# Nanobody substitutions against a bacterial histidine kinase

The target, a bacterial histidine kinase sequence: MGKIALAEAEKATDAAHKHAQAEAEKSDQLSKTLGISDEEVMKSAAALVEQAVRAGLTEVQVYRFPNTLCTDHGRAINQQEPGWEDTLTGVPKQLYQFWHKSLRPRGYKLRAQIVDFPGGLPGDVSMTLKWG

The starting nanobody, numbered sequentially along the chain: EVQLVESGGGLVQPGGSLRLSCAASGFTFGLDVLSWVRQAPGKGLEWVSYIFLASGSTNYADSVKGRFTISRDNSKNTLYLQMNSLRAEDTASYYCARFDLARKVFDVWGQGTLVTVSS

In silico complex, binder last:
Amino acid sequence: MGKIALAEAEKATDAAHKHAQAEAEKSDQLSKTLGISDEEVMKSAAALVEQAVRAGLTEVQVYRFPNTLCTDHGRAINQQEPGWEDTLTGVPKQLYQFWHKSLRPRGYKLRAQIVDFPGGLPGDVSMTLKWG
Amino acid sequence: EVQLVESGGGLVQPGGSLRLSCAASGFTFGLDVLSWVRQAPGKGLEWVSYIFLASGSTNYADSVKGRFTISRDNSKNTLYLQMNSLRAEDTASYYCARFDLARKVFDVWGQGTLVTVSS
């Protein structure tokens, strides 16, 4: 059981690196078969907001994602430029569109921020909903 | 750091039942999806089931629908897989894994727990 466990293989030497690369390739193929729908993602985002409201919070981070999901790698978000929303792709774009259509009319605010700076450069982006 | 630890595997006869557990610890982002993935001896990885932690929404591979049930206990940060009507082809190492929606990859894996379905 534990002799060849995936976690232990990751701690080994060069053999562990080659094993991890092969597992990453299998994981990519596997990921394509999941078929997660946009509706499931948006339902889960809504549940996060409801949980935060019940907890008495006035905001919640709904997603943290790598800047590679921005066409400009987070530049417009980092510089707070108008039009930053047009740089979003994938799930972040879907979350923005959901907010704009369904939550913005109800007074919810959406904020996007760079939240780490590896090597002094913009890193991950956080999307946070705020109310109250 | 997010860590996943499976337990509950073992030897069971065809038609039997088994419940796997996955203890999750560390920091978890809100839209993350936890899943069960299995690997039969000498075969590739096959996803079995997933659950969205916030909404509780679930899905299953066709090969296990009606026989397996994924669930969670948020108070214990534990994911379960109830396996009923087990068949020889369910023999595999079962892994708990987190699926990162943004990167579309399984980025955190448990060590696996072996399930053997045999007479």
């Amino acid at each position: 059981m534990g002799k060849i466990a995936l976690a232990e293989a990751e701690k080994a030497t060069d053999a562990a690196h080659k094993h991890a690369q092969a597992e990453a390739e299998k994981s990519d193929q596997l990921s394509k078969t999941l078929g997660i729908s946009d509706e499931e993602v948006m339902k889960s985002a809504a549940a996060l907001v409801e949980q935060a409201v019940r907890a008495g919070l006035t905001e919640v981070q709904v997603y943290r994602f790598p800047n590679t999901l921005c066409t400009d790698h987070g530049r417009a978000i980092n510089q707070q430029e108008p039009g930053w929303e047009d740089t979003l792709t994938g799930v972040p774009k879907q979350l923005y569109q959901f907010w704009h259509k369904s939550l913005r009319p109800r007074g919810y605010k959406l904020r996007a921020q760079i939240v780490d700076f590896p090597g002094g450069l913009p890193g991950d982006v956080s999307m946070t909903l705020k109310w109250g | 750091e997010v860590q996943l630890v499976e337990s509950g595997g073992g030897l069971v006869q065809p038609g039997g039942s088994l419940r796997l557990s996955c203890a999750a610890s560390g920091f978890t982002f809100g839209l993350d999806v936890l899943s069960w993935v299995r690997q039969a001896p000498g075969k590739g990885l096959e996803w079995v089931s997933y659950i969205f932690l916030a909404s509780g929404s679930t899905n299953y591979a066709d090969s296990v629908k009606g026989r397996f049930t994924i669930s969670r206990d948020n108070s214990k940060n534990t994911l379960y897989l109830q396996m009923n009507s087990l068949r020889a082809e369910d023999t595999a190492s079962y892994y708990c894994a987190r699926f990162d929606l943004a990167r579309k990859v399984f980025d955190v894996w448990g060590q696996g727990t072996l399930v053997t379905v045999s007479s």

All structures and binding outcomes here are predictions from modeled complexes, not measurements.

## The three binding loops

Problem: What happens when the binder takes S to I at position 55, in CDR2, and K to T at position 104, in CDR3?

Solution: The variant is a poorer predicted binder than the start, which remains the running best. Binder S55 rests against target S44, and isoleucine extends that contact to K43 and A47. Position 104 keeps its backbone hydrogen bond to target S31. These contacts do not explain the decline, and either substitution could be responsible.

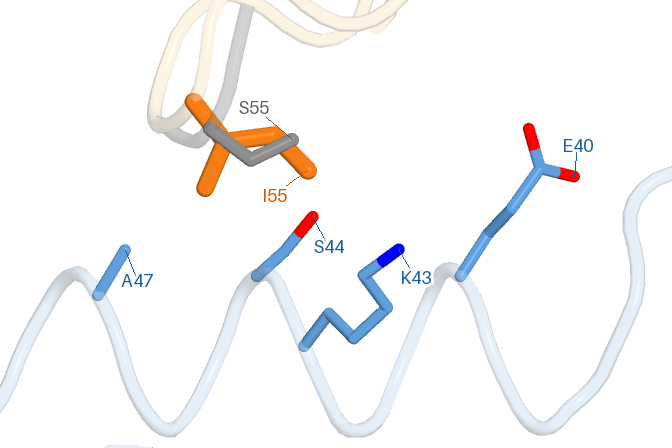
S to I at binder position 55 near target K43, S44 and A47, with the old side chain gray, the new one orange and target residues blue. Only one of the repeated predictions is pictured each time, with dashes for its possible hydrogen bonds; the text goes by what most predictions agree on, which may be fewer bonds.

Problem: What does G to S at position 30, in CDR1, do?

Solution: It gives a better predicted binder and becomes the running best. Serine, like glycine, only grazes target L48, but neighboring binder F29 now meets target Q51 and A52. Serine allows fewer backbone shapes, so it may settle the loop in a useful position.

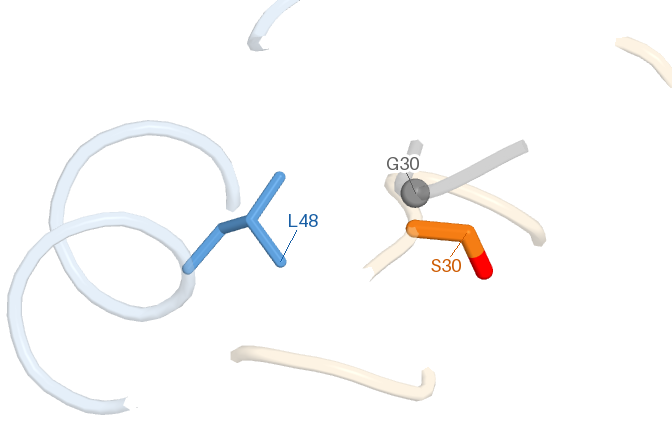
G to S at binder position 30, beside target L48.

Problem: How do F to Y at position 99 and V to L at position 105, both in CDR3, fare together?

Solution: The pair makes a better predicted binder, and both carry forward. Tyrosine keeps phenylalanine's contacts with target S31, L34 and I36 while adding a hydroxyl. Binder V105 brushes target S27, and the longer leucine also brushes S31. The contacts change too little to assign credit.

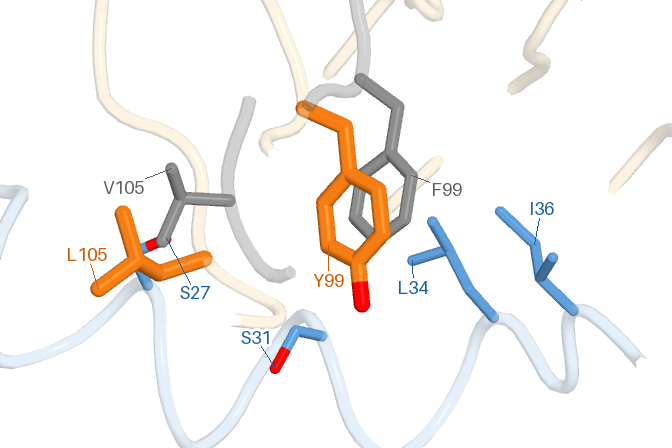
F to Y at binder position 99 and V to L at 105, with target S27, S31, L34 and I36.

Problem: What follows from S to L at position 30 with F to L at position 106, in CDR3?

Solution: The result is a far poorer predicted binder. In the running best, binder S30 grazes target L48, while F106 lies against target S27, L30 and L34 and hydrogen bonds to S27 through its backbone. The variant cannot be placed reliably on the target, so its contacts are unknown.

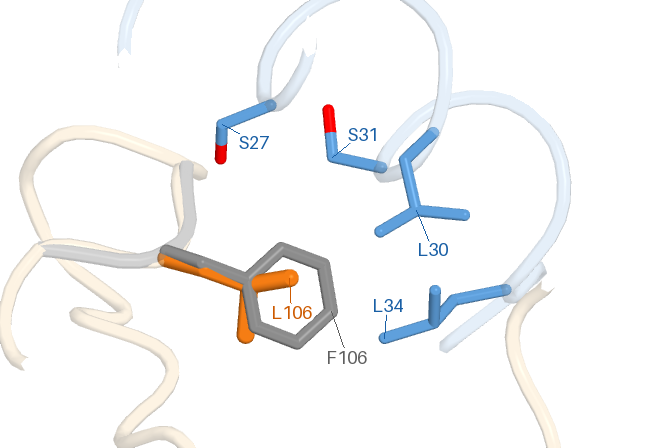
F to L at binder position 106, overlaid on the earlier design's pose, with target S27, L30, S31 and L34.

## Aromatic residues around target L34 and I36

Problem: How does the binder respond to S to Q at position 30 and Y to W at position 50, in CDR2?

Solution: It becomes a poorer predicted binder. Binder Y50 lies against target L34 and I36 and hydrogen bonds to E40. Tryptophan still touches all three, but its hydrogen bond goes to the L34 backbone. Glutamine at 30 adds only a faint contact with target Q61. Losing the hydroxyl's bond to a carboxylate may be costly, though the pairing leaves that uncertain.

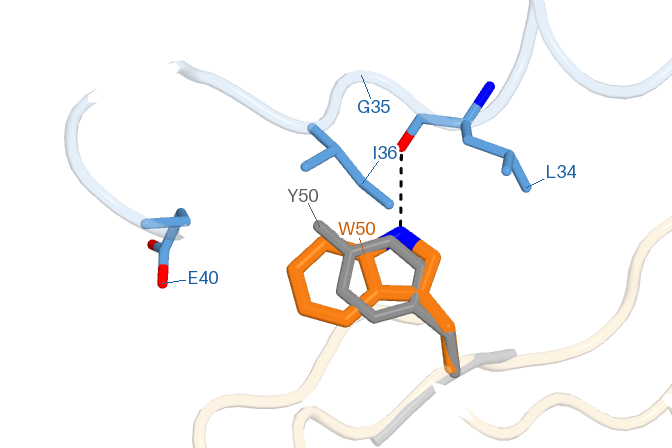
Y to W at binder position 50, with target L34, I36 and E40.

Problem: What about Y to F at position 99 alongside F to L at position 106?

Solution: This variant is a poorer predicted binder. Binder F99 touches the same target residues as tyrosine. L106 keeps target L30 and L34, and its backbone hydrogen bonds to both S27 and S31, but it no longer nestles against S27. Either the smaller side chain or the missing hydroxyl could matter. Since L106 has a pose here, it probably does not explain the earlier loss of one on its own.

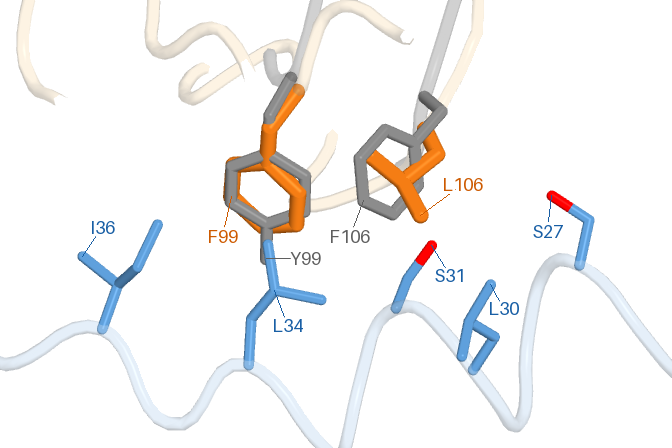
F to L at binder position 106 and Y to F at 99, with target S27, L30, S31, L34 and I36.

Problem: Where do S to P at position 30 and F to L at position 52, in CDR2, lead?

Solution: They yield a poorer predicted binder. Binder F52 spans target I36, E40, V41 and S44, whereas leucine reaches only E40. Proline sits against target L48 and Q61, and binder F29 and A54 pick up target R64 and S44, respectively. Binder F106 loses its backbone bond to target S27. The missing ring is a plausible cause, but proline may also reshape CDR1.

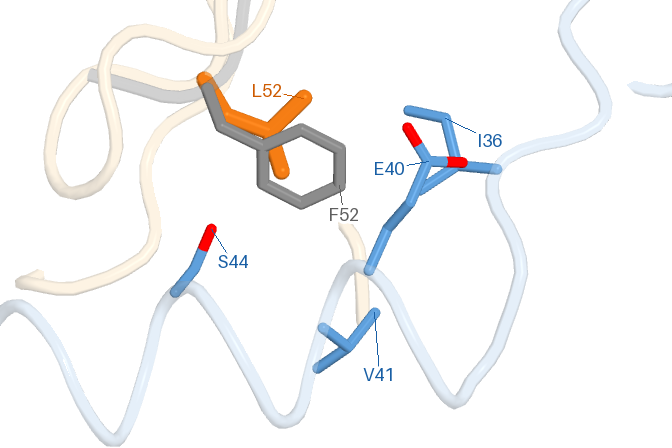
F to L at binder position 52, with target I36, E40, V41 and S44.

Problem: What does F to G at position 52 do alone?

Solution: A far poorer predicted binder results. Glycine holds none of the ring's contacts. Binder A54 gains target S44 and binder S55 gains K43, but these apparently cannot replace a broad ring covering nonpolar I36 and V41.

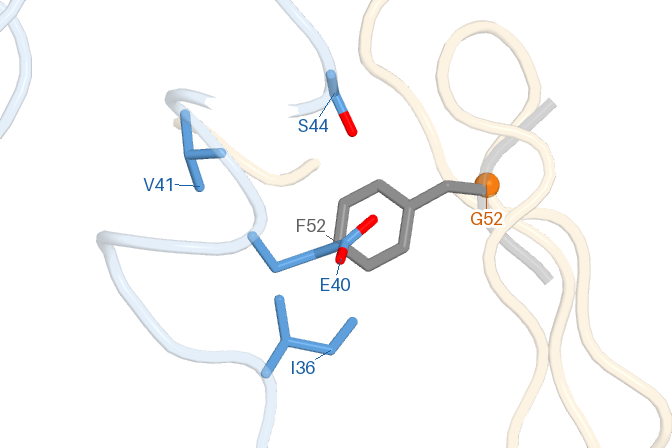
F to G at binder position 52, with target I36, E40, V41 and S44.

Problem: How does F to K at position 52 combine with L to W at position 101, in CDR3?

Solution: The combination is a far poorer predicted binder, and no dependable pose emerges. Binder F52 and L101 both cover target I36 and V41 in the running best. A charge on this greasy patch, an oversized ring, or both could be the trouble.

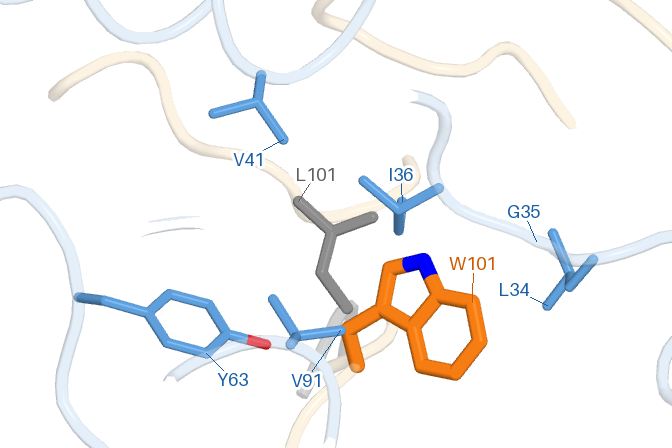
L to W at binder position 101, with target L34, I36, V41 and Y63.

## Polar contacts at target E40 and D124

Problem: What is the effect of S to G at position 57, in CDR2?

Solution: The variant is about as good a predicted binder as the running best and is not kept. Serine's glancing contact with target E40 disappears, while binder framework residue W47 gains contact with target T33 and a hydrogen bond to its backbone. The serine seems to contribute little.

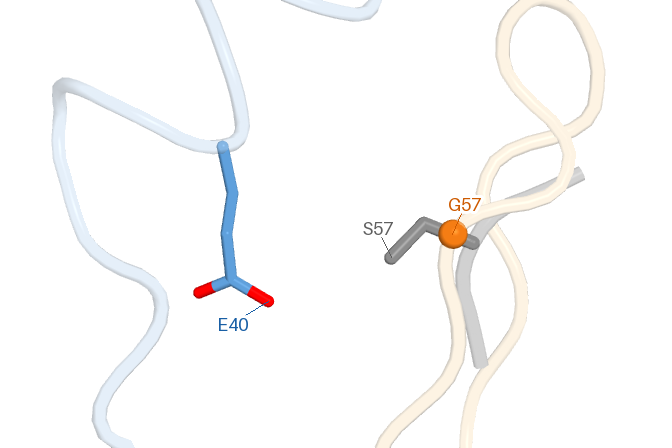
S to G at binder position 57, near target E40.

Problem: And R to N at position 103, in CDR3?

Solution: This makes a far poorer predicted binder. Binder R103 leans on target P66 and forms a salt bridge with D124. Asparagine, shorter and neutral, makes no lasting contact, although binder S55 gains target K43. Arginine's reach and charge likely both matter.

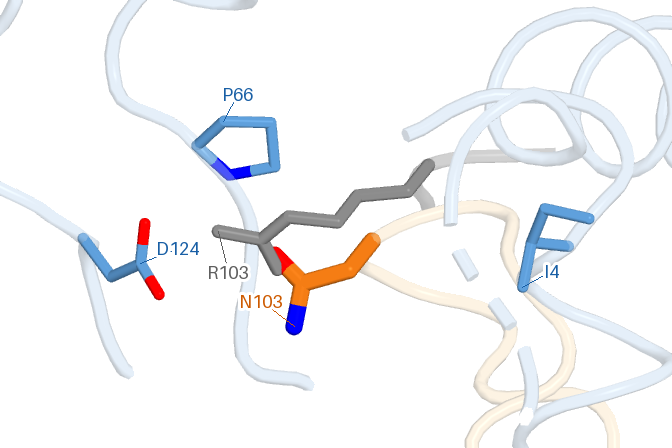
R to N at binder position 103, with target P66 and D124.

## The target strand around Y63 and the neighboring helix

Problem: What comes of S to Y at position 30?

Solution: The variant is a far poorer predicted binder. In place of serine's light touch on target L48, tyrosine contacts Q61 and R64 and hydrogen bonds to Q61. Binder L101 and A102 also gain interactions with target Y63. These gains do not explain the outcome, though every variant that replaces S30 with something larger fares worse, suggesting that a small residue suits the loop.

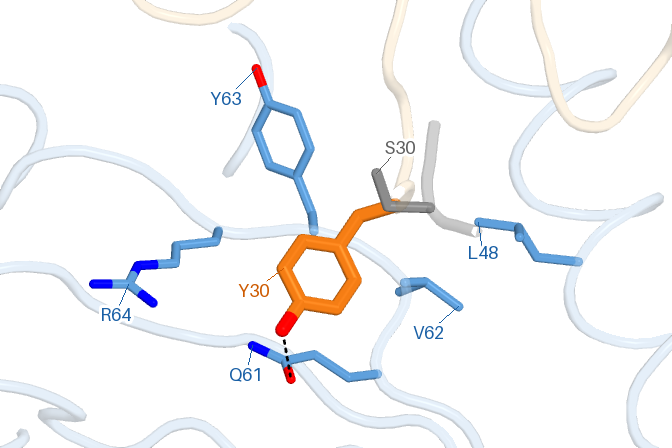
S to Y at binder position 30, with target L48, Q61, Y63 and R64.

Problem: How does L to R at position 31, in CDR1, fare?

Solution: It is neither a better nor a poorer predicted binder, and the running best stands. Binder L31 touches target S44, A45, V62 and Y63. Arginine moves to L48 and Q61 and hydrogen bonds to the Q61 backbone, while binder S55 loses target S44. The new interactions may roughly offset the old.

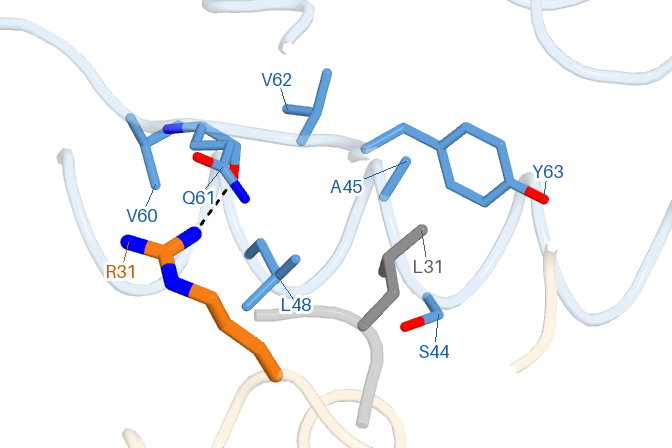
L to R at binder position 31, with target S44, A45, L48, Q61, V62 and Y63.

Problem: What changes with L to M at position 101?

Solution: The design becomes a far poorer predicted binder. Leucine touches target I36 and V41, but methionine keeps only V41. Both are hydrophobic, so leucine's branched shape may fit this patch better than a flexible, unbranched chain.

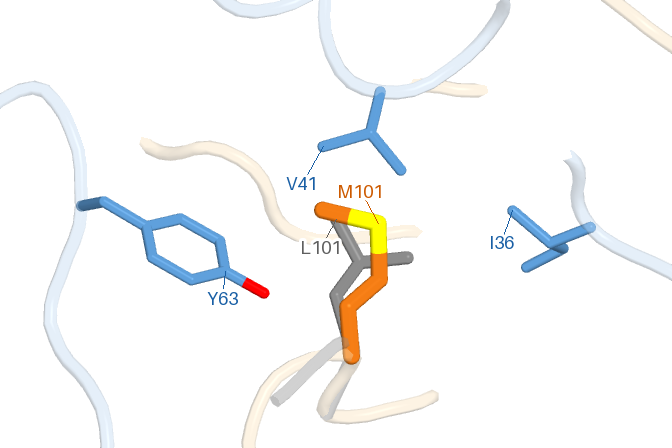
L to M at binder position 101, with target I36, V41 and Y63.

Problem: What do A to G at position 54, in CDR2, and D to W at position 107, in CDR3, do together?

Solution: They produce a poorer predicted binder. Glycine keeps alanine's backbone hydrogen bond to target Q51 and adds one to S44, but gives up contact with A47 and L48. Neither residue at 107 engages the target steadily, though binder W109 gains a hydrogen bond to target E23. The lost methyl group may matter, but its effect is not isolated.

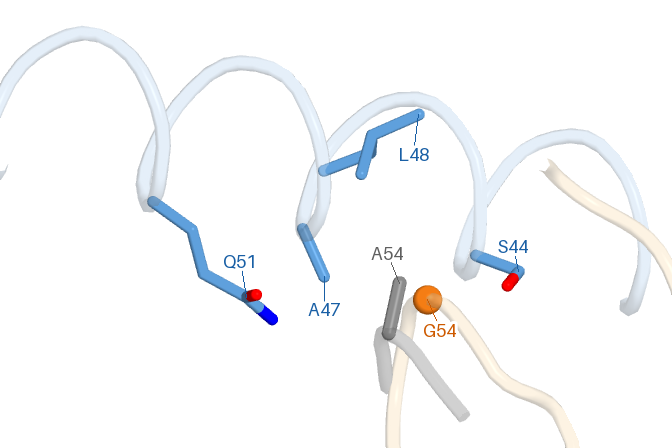
A to G at binder position 54, with target S44, A47, L48 and Q51.

Problem: What happens with L to Q at position 31?

Solution: Glutamine makes a better predicted binder, which becomes the running best. It keeps leucine's contact with target Y63, leaves S44, A45 and V62, and reaches R64, hydrogen bonding to its backbone. Binder S55 again loses target S44. A neutral amide may suit this strand's backbone. Arginine also bonds to the strand without a gain, so placement or charge probably counts.

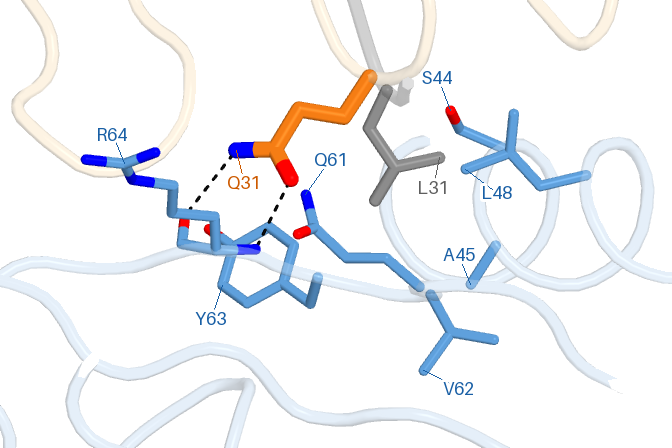
L to Q at binder position 31, with target S44, A45, V62, Y63 and R64.

## The target helix at S31 and L34

Problem: What does Y to G at position 99 do?

Solution: It leaves a far poorer predicted binder and is not kept. Tyrosine covers target S31, L34 and I36, whereas glycine has no persistent contact. Removing the ring probably uncovers nonpolar surface and may loosen CDR3.

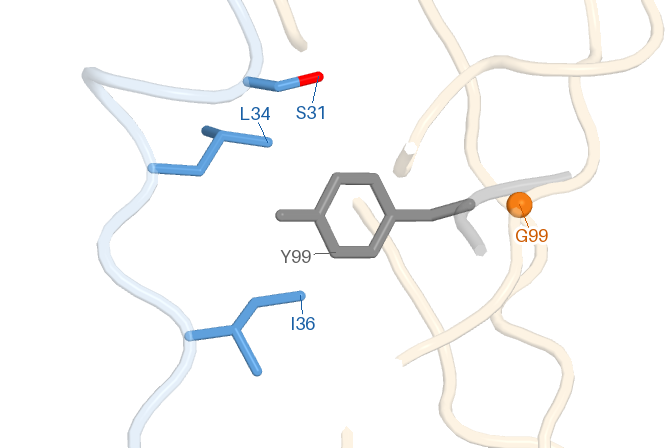
Y to G at binder position 99, with target S31, L34 and I36.

## What this target wants from a binder

The best design carries G to S at position 30, L to Q at 31, F to Y at 99 and V to L at 105. It is a far better predicted binder than the start, with a confidently modeled interface.

Its sequence: EVQLVESGGGLVQPGGSLRLSCAASGFTFSQDVLSWVRQAPGKGLEWVSYIFLASGSTNYADSVKGRFTISRDNSKNTLYLQMNSLRAEDTASYYCARYDLARKLFDVWGQGTLVTVSS

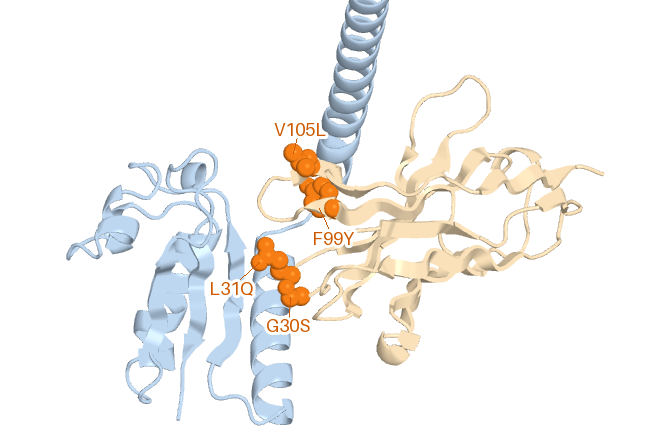
The final complex, with the target pale blue, the binder pale orange and side chains that differ from the start as orange spheres.

The predictions favor close hydrophobic cover over target L30, L34, I36 and V41. Binder F52 and Y99 supply aromatic rings, and L101 supplies a branched aliphatic side chain. Binder Y50 and F106 also look worth keeping, although they are only changed in pairs. Framework V37, L45 and W47 meet target L30 but are never varied.

Around that core, the models favor specific polar partners: binder R103 for target D124, Q31 for the target R64 backbone, and probably Y50 for target E40. They also prefer a small serine at binder position 30 and, tentatively, alanine at 54 against target L48.

The predictions argue against removing the rings at binder positions 52 and 99, using methionine at 101, losing the long positive side chain at 103, or adding bulk at 30. Extra contacts alone are a poor guide, since several variants gain them and still end up as poorer predicted binders.